# Nanobody substitutions at the interface with head decoration protein

The target is head decoration protein: MTVLTMSPTRGDLLKYELNASYCREAVTLKAGTNYALGSVLGRITASGKYRLSPDAEVVGDEGAEVATAVLIEAVDATAGDRTGLVVARGPAIVSKAALVFDASVDDAAKTAVKHAELSSAGIVPRDTA

The starting nanobody, numbered sequentially along its chain, is: QVQLAESGGGLVQPGGSLRLSCSASGGTLSIFSMGWYRQAPGKQRELVASIQLEPLEITNYADSVKGRFTISRDNVEKRVYLEMNNLKPEDTAVYYCNAYIDDEEYWGQGTQVTVSS

All structures and outcomes described here are computational predictions, not measurements, and real binding may differ.

## 1. S50W

Ser50, in the binder's CDR2, initially touches target Leu18. Replacing it with tryptophan is predicted to be beneficial, and this design becomes the baseline. Trp50 keeps that contact and reaches target Tyr22 and Pro91, although binder Tyr37 and Asn60 lose some packing. The large ring probably covers nonpolar surface that serine cannot reach.

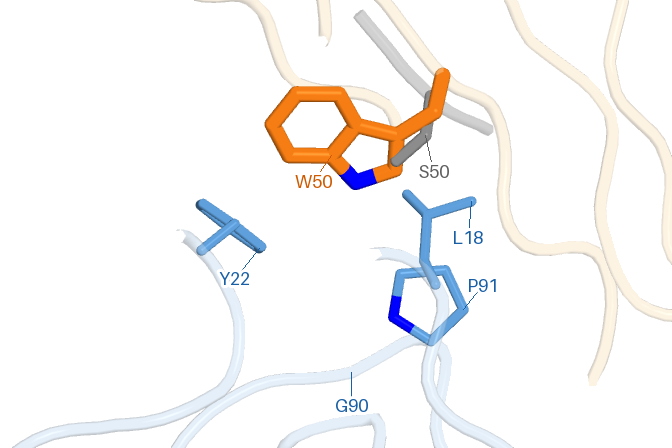
S50W is shown with the old side chain in gray, the new one in orange, and target Leu18, Tyr22, Gly90 and Pro91 in blue. These views use one predicted model apiece and draw its polar contacts as dashes; the description keeps to bonds found in a majority of the models.

## 2. Q52M and L56I

In CDR2, Gln52 lies against target Pro91 and Gly122, hydrogen bonding to the latter's backbone, while Leu56 has no stable contact. The double substitution is superior by the score and is carried forward. Met52 trades the hydrogen bond for contact with target Val124, and Ile56 meets target Ser120. Binder Trp50 gains a hydrogen bond to target Tyr22, while Ser33 loses one to target Tyr16. Broader nonpolar packing may explain the gain, but neither substitution can be credited alone.

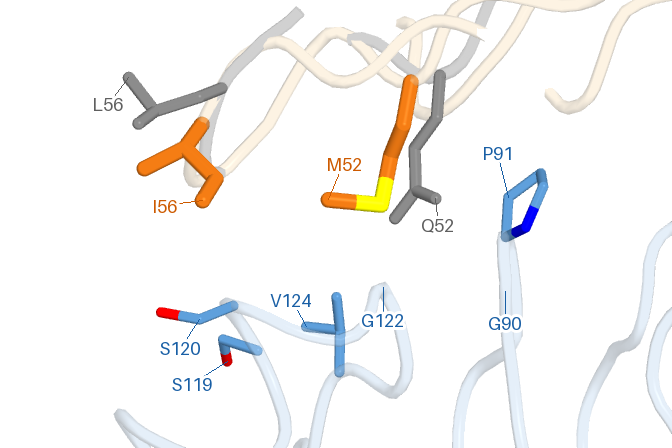
Q52M and L56I appear with target Pro91, Ser120, Gly122 and Val124.

## 3. M52L and D103Y

Met52 contacts target Pro91, Gly122 and Val124, and Asp103 in CDR3 forms a salt bridge with target Arg126. Changing both is predicted to diminish binding sharply. Leu52 retains only Val124, and Tyr103 merely grazes Arg126. Lost packing, the lost charge pair or both could be responsible.

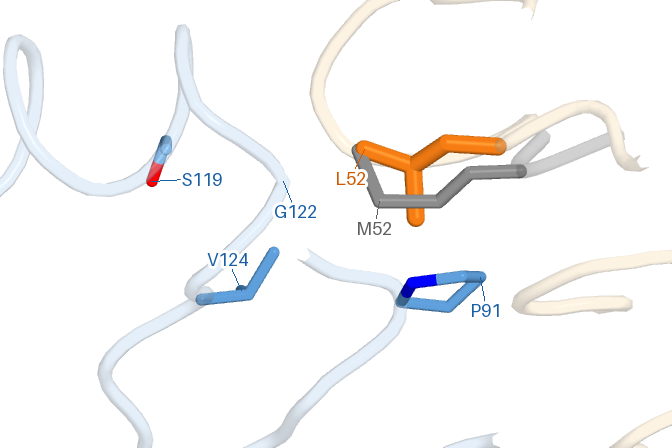
M52L is shown beside target Pro91, Ser119, Gly122 and Val124.

## 4. I56V and Y100V

Ile56 rests on target Ser120, and Tyr100 in CDR3 on target Tyr16 and Ile93. With valine at both positions, the design is far inferior by the score. Val56 only brushes target Ser119, and Val100 loses Ile93, suggesting that one or both side chains are too short.

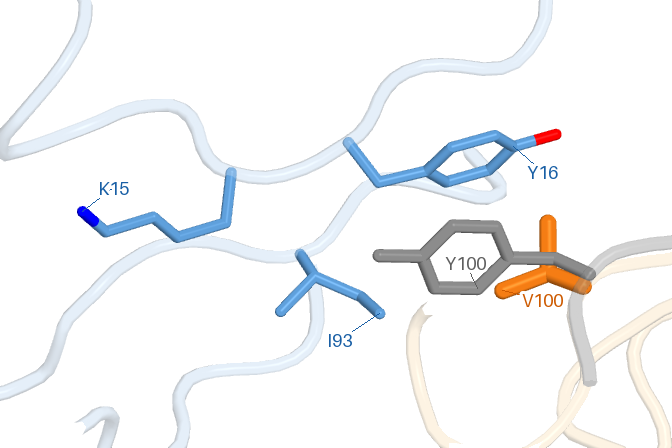
Y100V is drawn with target Lys15, Tyr16 and Ile93.

## 5. S33H and I58L

Ser33 in CDR1 touches target Pro91, and Ile58 in CDR2 touches target Ser120. The new design is more likely to bind, by the model, and becomes the baseline. His33 hydrogen bonds to target Tyr16 and packs against Tyr16, Leu18 and Pro91. Leu58 only skims target residues 119 to 122, and binder Tyr37 loses its hydrogen bond to the target Leu18 backbone. Histidine's polar ring plausibly suits this mixed surface, although its effect is not isolated.

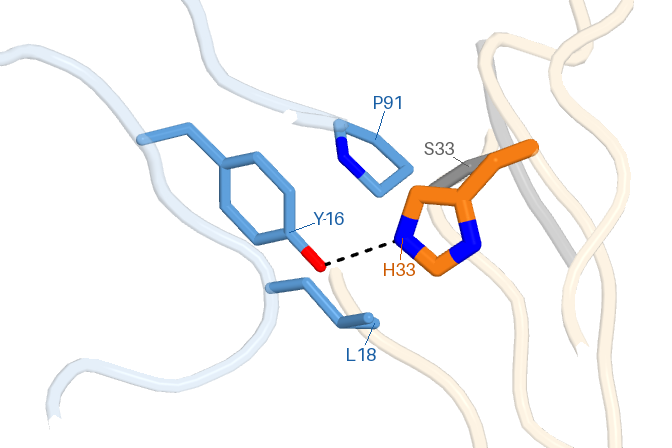
S33H appears with target Tyr16, Leu18 and Pro91.

## 6. Y100F

This substitution removes the hydroxyl from Tyr100, which lies against target Tyr16 and Ile93. It is predicted to be neutral, so the baseline keeps tyrosine. Phe100 makes the same contacts, implying that the ring matters more than the hydroxyl.

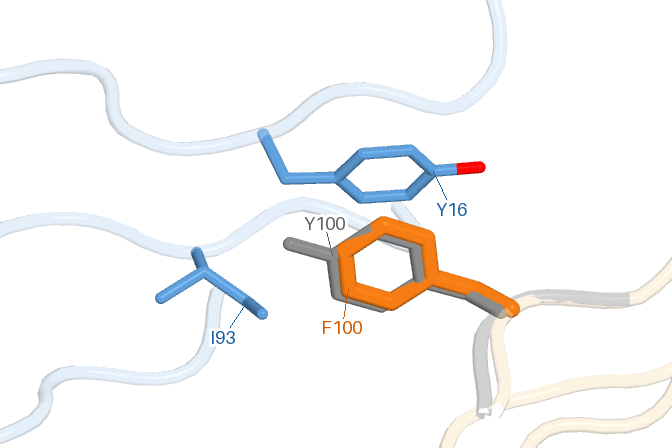
Y100F is shown against target Tyr16 and Ile93.

## 7. F32Y

Phe32 in CDR1 sits among target Tyr16, Pro91, Ala92, Ile93 and Val124. Adding a hydroxyl is predicted to be strongly deleterious. Tyr32 keeps most of the packing and hydrogen bonds to the backbones of target Ala92 and Gly122, while binder Tyr37 loses a hydrogen bond to target Asn19. These contacts do not readily explain so large a drop. Burying a polar group here may cost more than the new bonds repay.

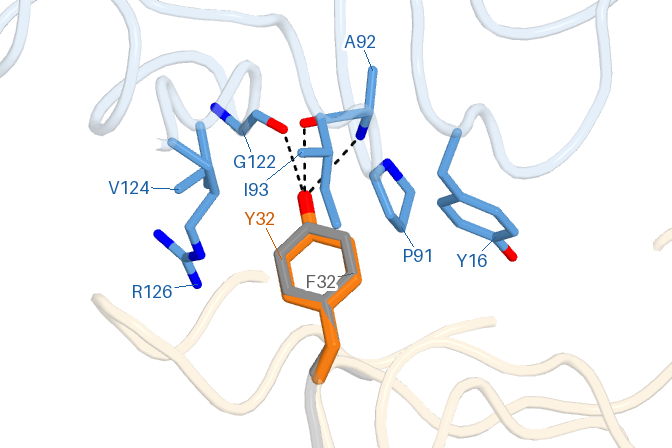
F32Y is drawn among target Tyr16, Pro91, Ala92, Ile93, Gly122 and Val124.

## 8. F32R

Arginine replaces Phe32 at the same largely nonpolar patch. By the model, the design is much less likely to bind. Its placement is too uncertain to assign contacts, but a charged, flexible side chain probably suits this surface poorly.

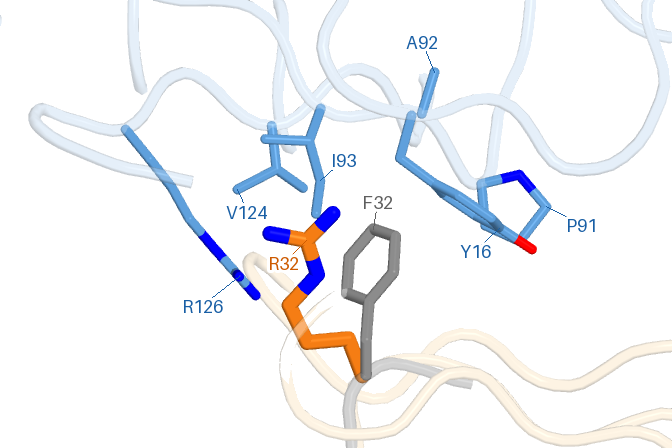
F32R is overlaid on the baseline pose with target Tyr16, Pro91, Ile93 and Val124.

## 9. W50S and M52L

Trp50 covers target Leu18, Tyr22, Gly90 and Pro91 and hydrogen bonds to Tyr22, while Met52 now touches target Gly122 and Val124. Substituting both gives a design far inferior by the score. Ser50 and Leu52 make only glancing contacts, though binder Tyr37 and Asn60 regain their packing. Design 1 suggests that losing tryptophan accounts for at least part of the decline.

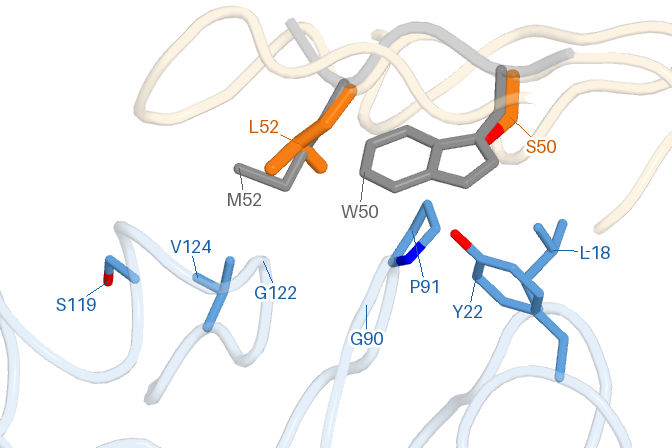
W50S and M52L appear with target Leu18, Tyr22, Pro91, Gly122 and Val124.

## 10. F32I

Isoleucine takes the place of the Phe32 ring beside target Tyr16 and Ile93. The substitution is predicted to diminish binding greatly. No reliable pose emerges, so the cause is uncertain, but hydrophobicity alone appears insufficient here.

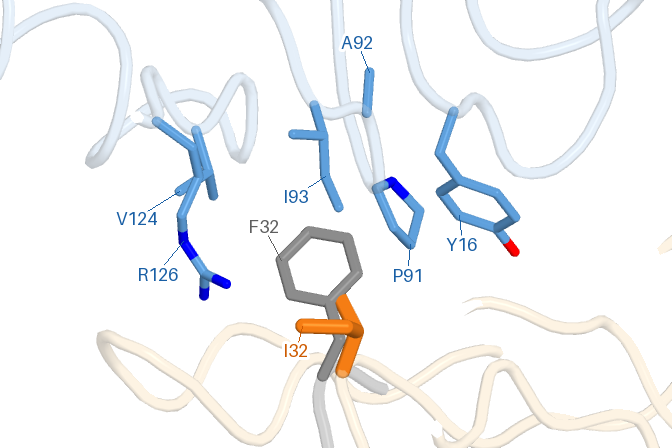
F32I is shown with target Tyr16, Pro91, Ile93 and Val124.

## 11. P55Y

Pro55 in CDR2 leans on target Val124. Tyrosine here is predicted to be highly deleterious. Tyr55 keeps that contact and adds a hydrogen bond to target Arg126, so the contacts do not explain the result. Proline may help hold the loop in shape.

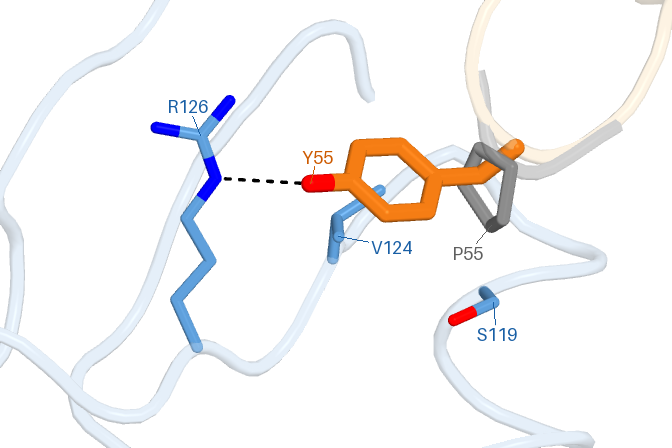
P55Y is drawn beside target Ser119, Val124 and Arg126.

## 12. M52I and P55S

Met52 and Pro55 both touch target Val124, and Met52 also meets target Gly122. This design is inferior to the baseline by the score. Ile52 contacts target Pro91 and Gly122, and Ser55 has no stable partner. Binder Glu54 gains a salt bridge to target Arg126, but lost Val124 packing or a looser loop may outweigh it.

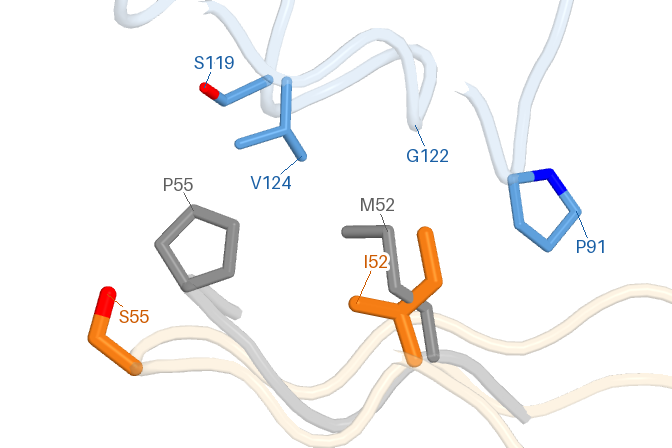
M52I and P55S appear with target Pro91, Ser119, Gly122 and Val124.

## 13. F32D and N98G

Phe32 occupies its nonpolar patch, whereas Asn98 in CDR3 scarcely reaches target Leu18. Together, the substitutions make binding far less likely, by the model. The complex cannot be placed with confidence. A charge at position 32 is probably costly, and glycine might also loosen CDR3.

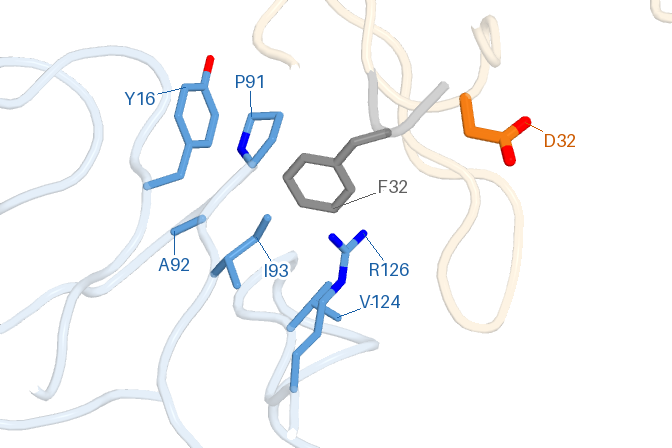
F32D is overlaid on the baseline pose with target Tyr16, Pro91, Ile93 and Val124.

## 14. F32Q and Y100E

Phe32 and Tyr100 share contacts with target Tyr16 and Ile93. Replacing both is predicted to be severely deleterious. The resulting pose is unreliable, plausibly because polar side chains replace two rings on one hydrophobic surface.

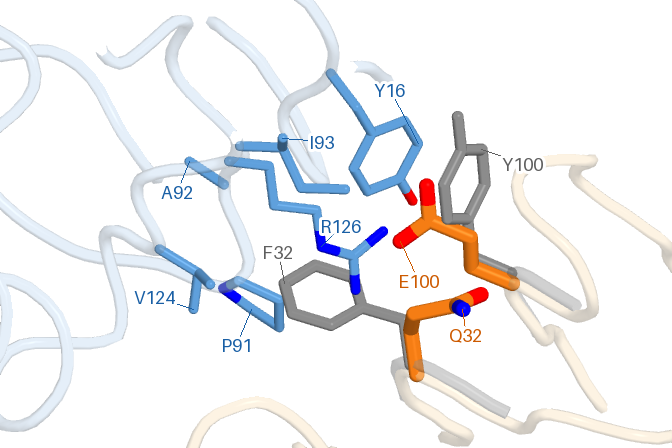
F32Q and Y100E are overlaid on the baseline pose with target Tyr16, Pro91, Ile93 and Val124.

## 15. P55V and L58T

Pro55 contacts target Val124, and Leu58 lightly touches target residues 119 to 122. By the score, the substituted design is far inferior. Val55 retains Val124, but binder Met52 loses it, and Thr58 makes no lasting contact. Binder Tyr37 regains its hydrogen bond to target Leu18, and Glu54 its salt bridge to target Arg126. An altered CDR2 shape may outweigh those gains, though either substitution could be responsible.

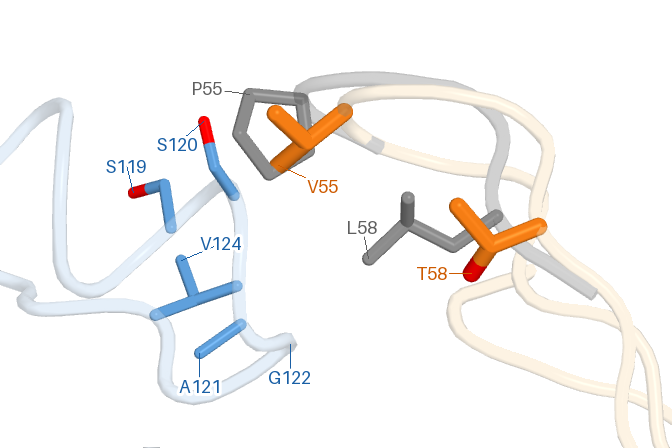
P55V and L58T are shown with target Ser119, Ser120, Ala121, Gly122 and Val124.

## 16. F32L

Leucine replaces Phe32, which spans target Tyr16, Pro91, Ala92, Ile93 and Val124. Binding is predicted to diminish steeply. Leu32 reaches only Tyr16 and Ile93, suggesting that a smaller aliphatic side chain cannot cover the patch as the flat ring does.

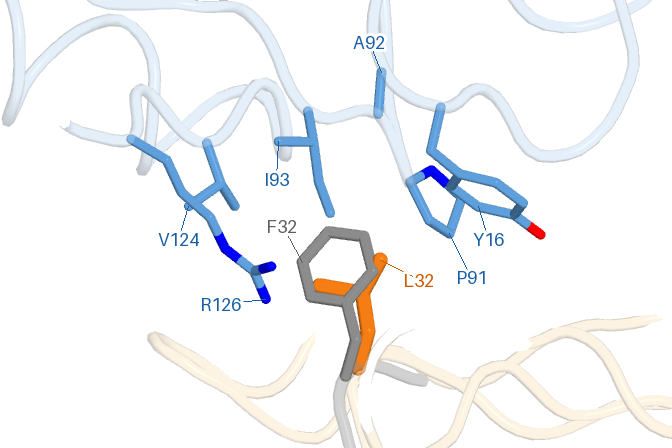
F32L is drawn among target Tyr16, Pro91, Ala92, Ile93 and Val124.

## Final design and target preferences

Design 5 is the best overall, carrying S33H, S50W, Q52M, L56I and I58L. It is far superior to the starting nanobody by the score, and its interface is predicted with confidence.

Its sequence is: QVQLAESGGGLVQPGGSLRLSCSASGGTLSIFHMGWYRQAPGKQRELVAWIMLEPIELTNYADSVKGRFTISRDNVEKRVYLEMNNLKPEDTAVYYCNAYIDDEEYWGQGTQVTVSS

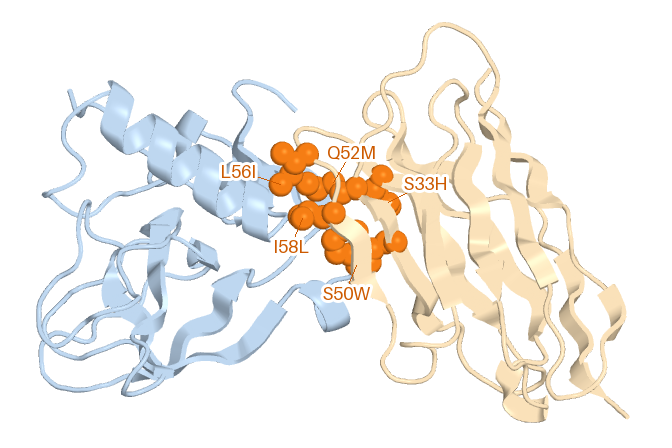
The final complex shows the target in pale blue and the binder in pale orange, with side chains that differ from the start as orange spheres.

The predictions favor rings that cover the target's nonpolar surface. Binder position 32 calls for phenylalanine, since even tyrosine and leucine fare much worse. Tryptophan is favored at position 50, over target Leu18, Tyr22 and Pro91, and either tyrosine or phenylalanine serves at position 100, against target Tyr16 and Ile93. Proline is preferred at position 55, beside target Val124.

Paired substitutions give less direct support for histidine at binder position 33, a long unbranched methionine at 52, and an aspartate at 103 facing target Arg126. The predictions disfavor shrinking the main packing residues, placing polar or charged groups at position 32, and giving up Phe32 or Pro55 for extra hydrogen bonds.